# Minibinder variants against a phage head-tail joining protein

The target is a phage head-tail joining protein from Lactobacillales.

Target sequence: MKKVNPSRLIYRVKLGKMVDKLTPSGIYKPTFVPKFERWCSLFTLSFSQIVQTMGIEQNYSHSILIRTLQNGLGDCTHAEFKGQVYKIASYHPDADNSPKSFDLIVLKEIKKNG

Starting binder: EIYLSEAEMMAIVNRAMEAARAEYADVKANSGLGPKQLMKRKKTIVQYGLREAFKEILFRNEALEAAQ

Backbone model:
Amino acid sequence: MKKVNPSRLIYRVKLGKMVDKLTPSGIYKPTFVPKFERWCSLFTLSFSQIVQTMGIEQNYSHSILIRTLQNGLGDCTHAEFKGQVYKIASYHPDADNSPKSFDLIVLKEIKKNG
Amino acid sequence: EIYLSEAEMMAIVNRAMEAARAEYADVKANSGLGPKQLMKRKKTIVQYGLREAFKEILFRNEALEAAQ
């Protein structure tokens, strides 16, 4: 556990969108369809608490850092991370397009029929 | 341990948030923006600061590992 660099891009994230697909039972259900994958860092410190103290009300589950996407997220709205699908709460691309540029993606849990 | 501790990483984040508070205070005092525009500006300032703090943490851990 303590031997892994906590900030290294060693986690895998799939980026894509939800598409209604016909299930074997004949009902259309929202299904995550990945479009591409990236390595990411996971920042799980209590950053949502820090953001809330700034007077910004947001309910985040995870923050991840990926190398800057040349063409942004496109129409991606959701992400799969460690087998679970999250909604992309916000996307903050780095203005610099250099090898040291990283985009921030903030994820939140999908809460349906709560 | 060759990497930043959780306390050191949180200190970097907290420092970035103090800088964000100072920048927002300046904008609020000098911009003439209404409340909705101020909140949008505040979100931008905070998220920029968070991204830069995470980048700093990443770069410092890479440097510490390379010095091994």
């Amino acid at each position: 556990m303590k031997k892994v660099n906590p900030s290294r891009l060693i986690y895998r994230v799939k980026l894509g969108k939800m598409v209604d697909k016909l299930t074997p039972s004949g009902i259309y259900k929202p299904t995550f369809v990945p479009k591409f994958e990236r390595w990411c860092s996971l920042f799980t410190l209590s950053f949502s608490q820090i953001v809330q103290t700034m007077g910004i009300e947001q309910n985040y589950s995870h923050s991840i850092l990926i190398r800057t996407l040349q063409n942004g997220l496109g129409d991606c709205t959701h992400a799969e991370f460690k087998g679970q699908v999250y909604k992309i709460a916000s996307y903050h691309p780095d203005a610099d397009n250099s090898p040291k540029s990283f985009d921030l993606i903030v994820l939140k849990e999908i809460k349906k029929n709560g | 341990e060759i990497y930043l501790s959780e306390a050191e990483m949180m200190a970097i984040v907290n420092r970035a948030m103090e800088a964000a508070r100072a920048e927002y205070a300046d904008v609020k005092a000098n911009s003439g923006l209404g409340p909705k525009q101020l909140m949008k500006r505040k979100k931008t300032i905070v998220q920029y600061g968070l991204r830069e703090a995470f980048k700093e943490i990443l770069f410092r851990n890479e440097a510490l590992e390379a010095a091994q």

All structures and binding effects described here are predicted by computation, not measured in a laboratory.

## The second helix

What happens when K55R exchanges one positive side chain for another in the binder's second helix? The result is a large predicted loss. K55 forms a salt bridge with target D94 and rests against target F102, whereas the variant cannot be placed reliably on the target. Charge alone is apparently not enough, and arginine's broader tip may fit poorly.

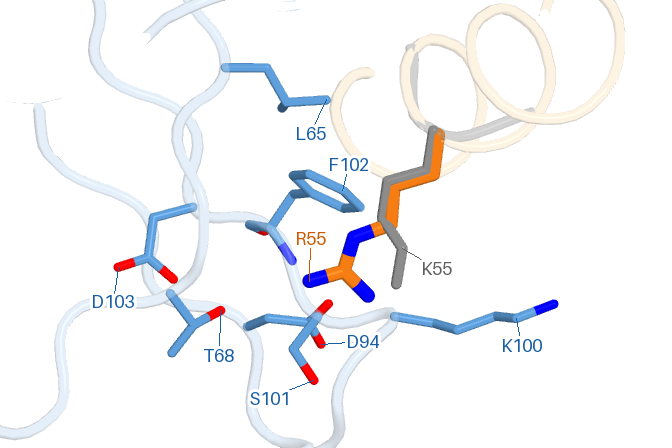
K55R overlaid on the earlier pose near target D94 and F102, with the old side chain gray, the new one orange and target residues blue. Each close-up shows one of several predicted models, with close polar atoms joined by dashes; the text goes by what most predictions agree on, which may be fewer bonds.

How does the binder fare with I57K? It suffers a large predicted loss. I57 lies against target F43, and with lysine there is no dependable binding pose. A charged group is probably a poor partner for that aromatic ring.

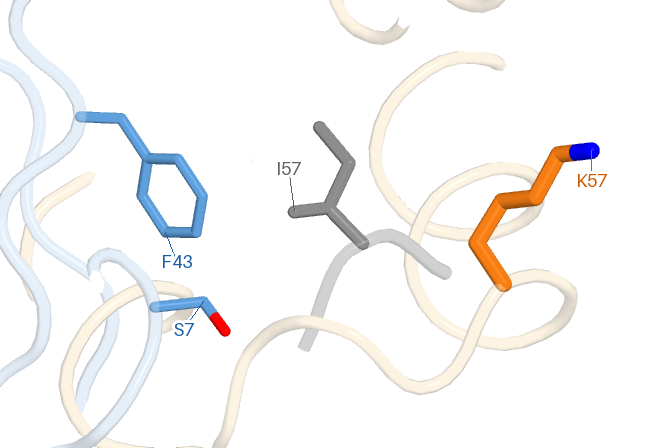
I57K overlaid on the earlier pose, with target S7 and F43.

What does K42W do, earlier in the same helix? It brings a predicted loss. K42 hydrogen-bonds to the backbone of target M54 and contacts both M54 and I56. The variant's placement is uncertain, but a rigid, bulky ring may be harder to accommodate than flexible lysine.

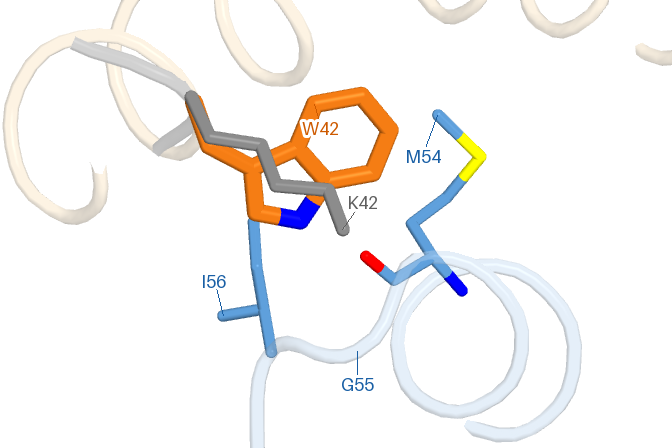
K42W overlaid on the earlier pose, beside target M54, G55 and I56.

Does R51L alter predicted binding? Hardly at all. Leucine gives up arginine's salt bridge with target D94 and hydrogen bond to the target P93 backbone, but still packs against target D94 and L104. Binder N61 also gains a hydrogen bond to target N5. The retained packing may be what matters most.

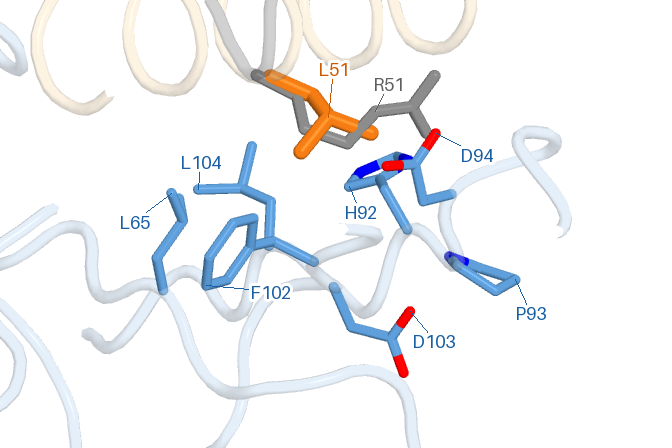
R51L beside target P93, D94 and L104.

What comes of L58M? Predicted binding stays level. Methionine keeps leucine's contacts with target S7 and F102 and also reaches target L9 and L65. Touching more residues brings no evident advantage, and the starting design remains the running best.

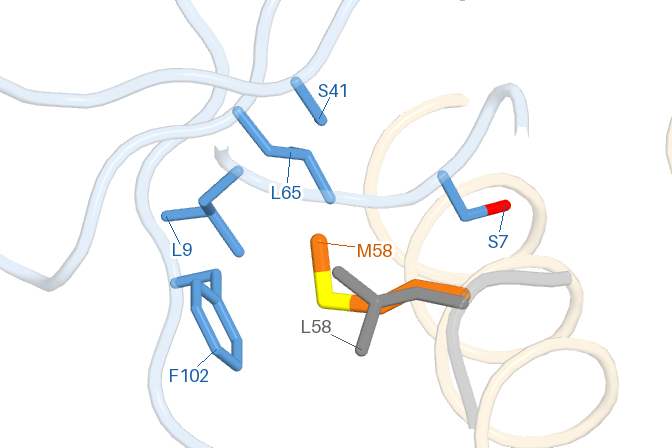
L58M among target S7, L9, L65 and F102.

What if Q47G removes a side chain altogether? The variant shows a large predicted gain and becomes the running best. Q47 hydrogen-bonds to target Y60 and leans on target H92, while glycine only grazes target H92 and L104. Binder N61 gains a hydrogen bond to target N5, though that also appears with R51L without benefit. Perhaps removing glutamine lets the helix settle more comfortably.

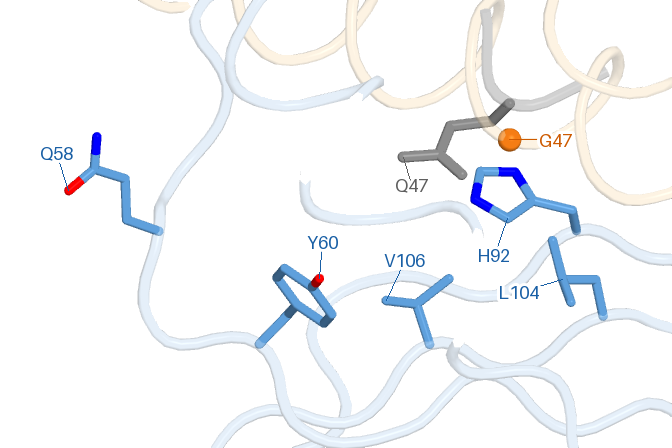
Q47G near target Y60, H92 and L104.

With G47 carried forward, how does L58Y compare? It is about even with the running best. Tyrosine retains the contacts with target S7 and F102, adds target L9 and hydrogen-bonds to target R67, while binder R51 picks up target D103. The site seems to accept several large, mostly nonpolar side chains.

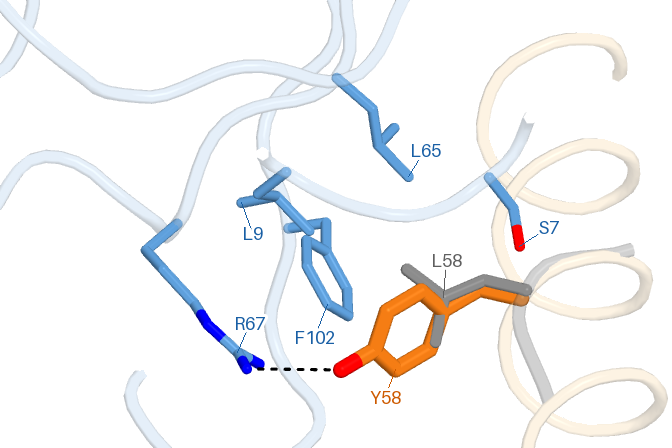
L58Y with target S7, L9, R67 and F102.

What is the effect of L50W? A large predicted loss follows. L50 sits against target L104, and the tryptophan variant finds no convincing pose. The larger ring plausibly needs more room than this part of the interface offers.

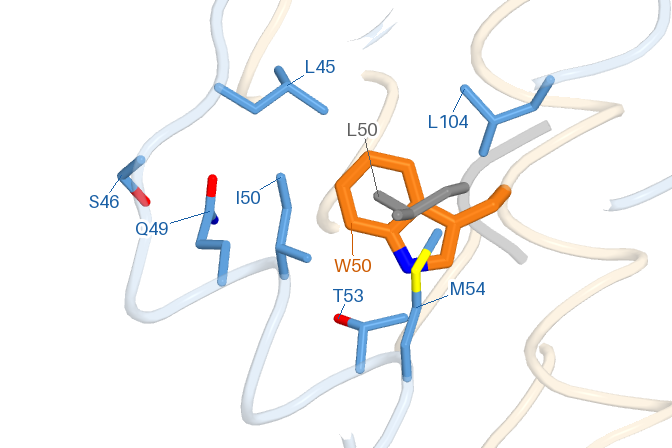
L50W with target L45, I50, M54 and L104.

Where does L58D leave the design? It falls well behind, with a large predicted loss. Leucine's packing against target S7 and F102 gives way to an uncertain pose. Since methionine and tyrosine are both tolerated, the likely problem is a short, charged side chain on a largely nonpolar patch.

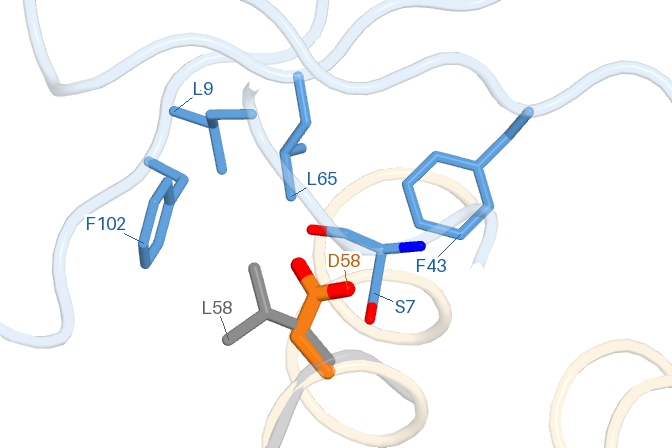
L58D overlaid on the earlier pose, near target S7, L9 and F102.

## The first helix and the loop before it

Does N14Q, in the binder's first helix, make a difference? The prediction is essentially unchanged. Neither asparagine nor the longer glutamine keeps a lasting contact with the target, which fits the neutral result.

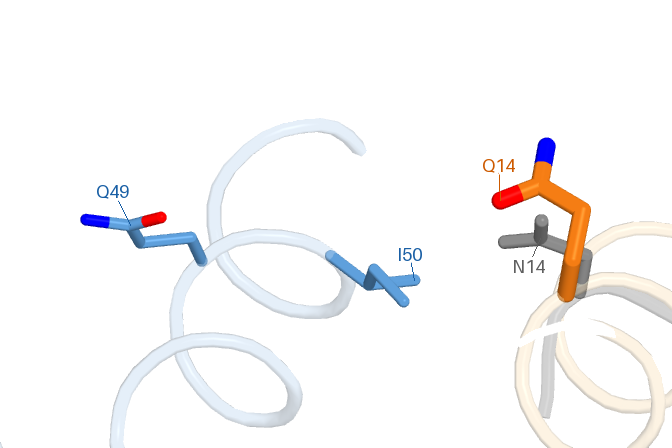
N14Q with target Q49 and I50.

How does the added bulk of A20W play out? It gives neither a predicted gain nor a loss. Alanine brushes target M54, tryptophan instead brushes target T53, and binder R21 loses its packing against target M54. The ring appears to sit at the rim, with little surface to cover.

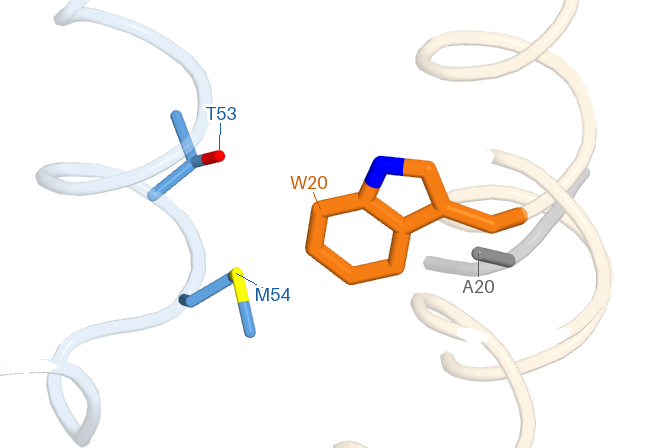
A20W beside target T53 and M54.

What happens when M9E puts a charge on the first helix? There is a predicted gain, and the mutation joins Q47G in the running best. Methionine contacts target P6, whereas glutamate has no persistent partner on the target. The contacts do not explain the gain, although glutamate may better suit a position exposed to water.

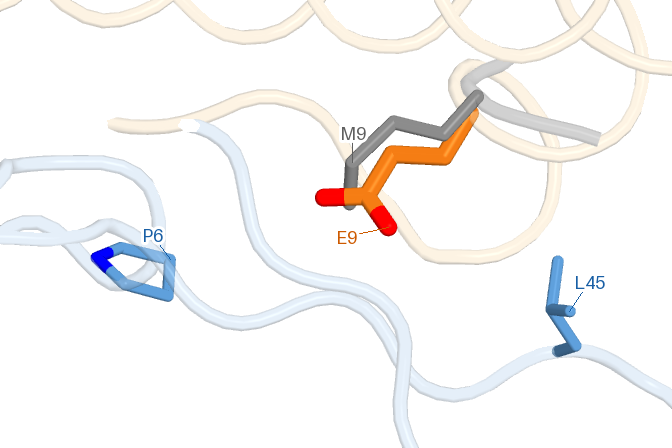
M9E with target P6 and L45.

What does Y3V change in the binder's N-terminal loop? Predicted binding holds steady. Tyrosine lies along target V4, N5 and P6 and hydrogen-bonds to the N5 backbone. Valine only skims N5, while binder L58 gains contact with target R8. Tyrosine's contacts thus seem dispensable, though the running best keeps Y3.

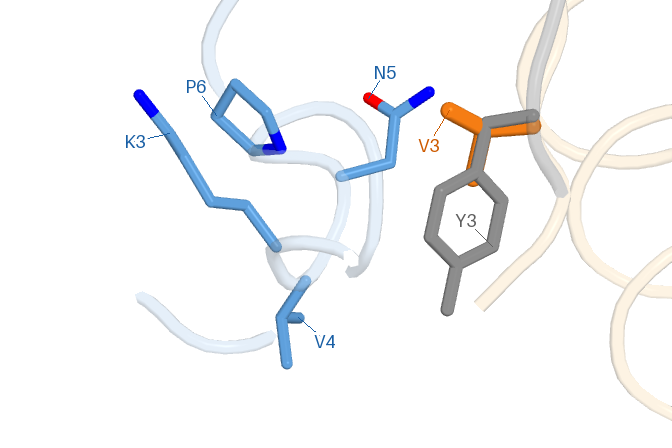
Y3V alongside target K3, V4, N5 and P6.

## Positive side chains on the second helix

How does K42R compare with the running best? The two are about equal. Arginine loses lysine's hydrogen bond to the target M54 backbone and makes only light contact with that residue. This suggests that the predicted loss with K42W owes more to shape or missing charge than to that bond.

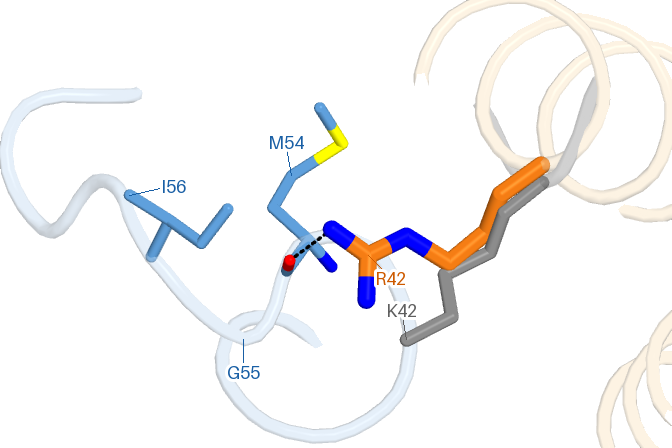
K42R near target M54, G55 and I56.

What follows from R51G? This mutation causes a large predicted loss. Arginine's salt bridge with target D94, hydrogen bond to the target P93 backbone and packing all disappear, leaving a faint contact with target L104. Binder Y48 also loses target H92, and binder K55 loses a hydrogen bond to the target K100 backbone while gaining packing against D94. Because leucine is tolerated here, the likely need is a side chain that fills the space and supports the helix.

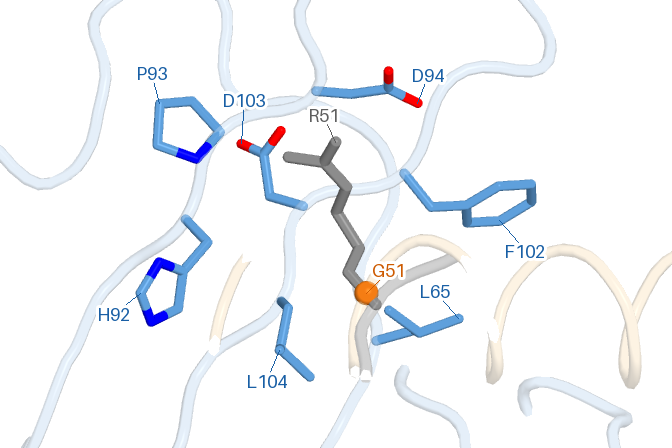
R51G with target H92, P93, D94 and L104.

## The N-terminal edge and the patch around target D94

Does E1S, at the very tip of the binder, matter? It yields a predicted gain and is carried forward with Q47G and M9E. Glutamate has no stable target contact, and serine only just reaches target K3. So slight a contact leaves the gain largely unexplained.

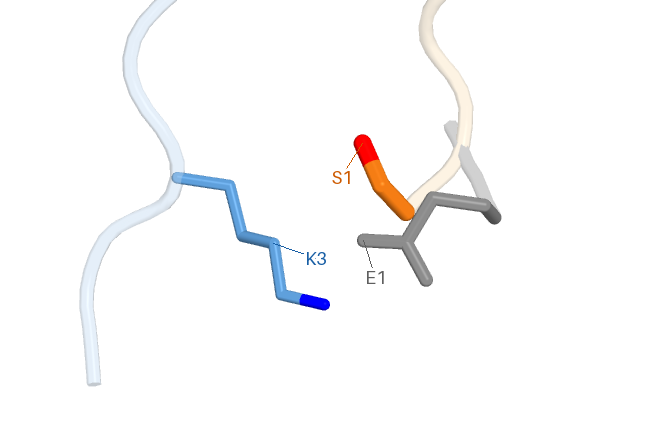
E1S beside target K3.

How does R51L behave in this running best? Once again, predicted binding is about the same. Leucine preserves the packing against target D94 and L104 but not the hydrogen bond to the P93 backbone. Binder M10 and V13 gain contact with target F47, and binder M17 with target M54, while binder E6 loses target L45. R51 stays in place.

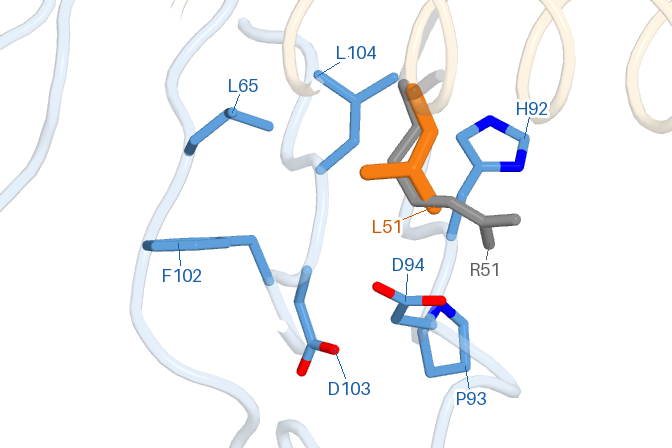
R51L among target P93, D94, F102 and L104.

What if E9M restores the original methionine? The reversal produces a large predicted loss. Glutamate makes only a glancing contact with target L45, yet the methionine variant has no reliable pose. The contacts do not account for this. Earlier designs dock with M9, so its effect may depend on the rest of the sequence.

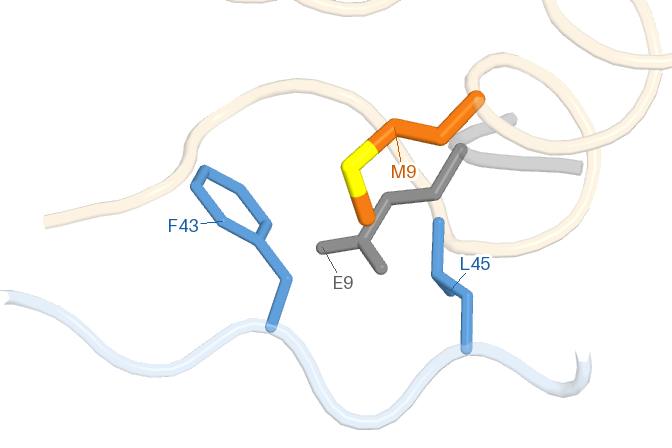
E9M with target F43 and L45.

## The whole interface

The overall best design combines E1S, M9E and Q47G. It shows a large predicted gain over the start, and its interface is modelled with confidence.

Its sequence: SIYLSEAEEMAIVNRAMEAARAEYADVKANSGLGPKQLMKRKKTIVGYGLREAFKEILFRNEALEAAQ

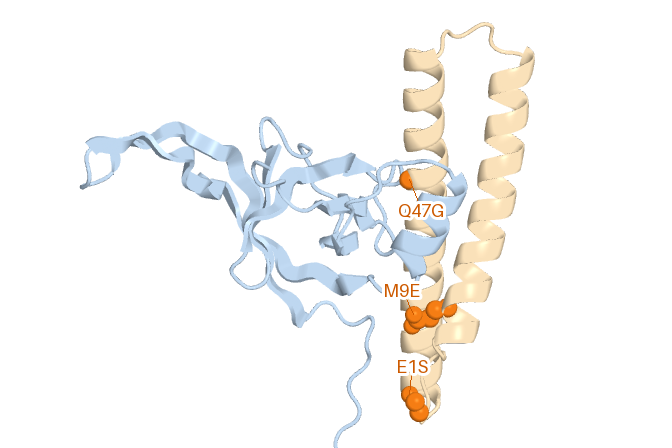
The whole final complex, with the target pale blue, the binder pale orange and the side chains that differ from the start as orange spheres.

The predictions favor a binder whose second helix carries most of the interface. Binder F54 lies against target F43, L65 and L104, and binder F59 against target K100 and F102, although no variant tests either position. Around them, the favored side chains are leucine at 50 beside target L104, nonpolar isoleucine at 57 against target F43, and leucine, methionine or tyrosine at 58 against target F102.

Near target D94, the predictions favor lysine at binder position 55 and a substantial side chain, arginine or leucine, at 51. Lysine and arginine both suit position 42, next to target M54. Glycine is preferred to glutamine at 47, and at the edge, serine at 1 and glutamate at 9 are favored despite making little contact.

The binder substitutions to avoid, by these predictions, are tryptophan at 42 or 50, lysine at 57, aspartate at 58, arginine at 55, glycine at 51 and a return to methionine at 9. Extra contacts alone do not ensure a predicted gain, and the fit of each side chain's size and polarity to its own patch appears to count for more.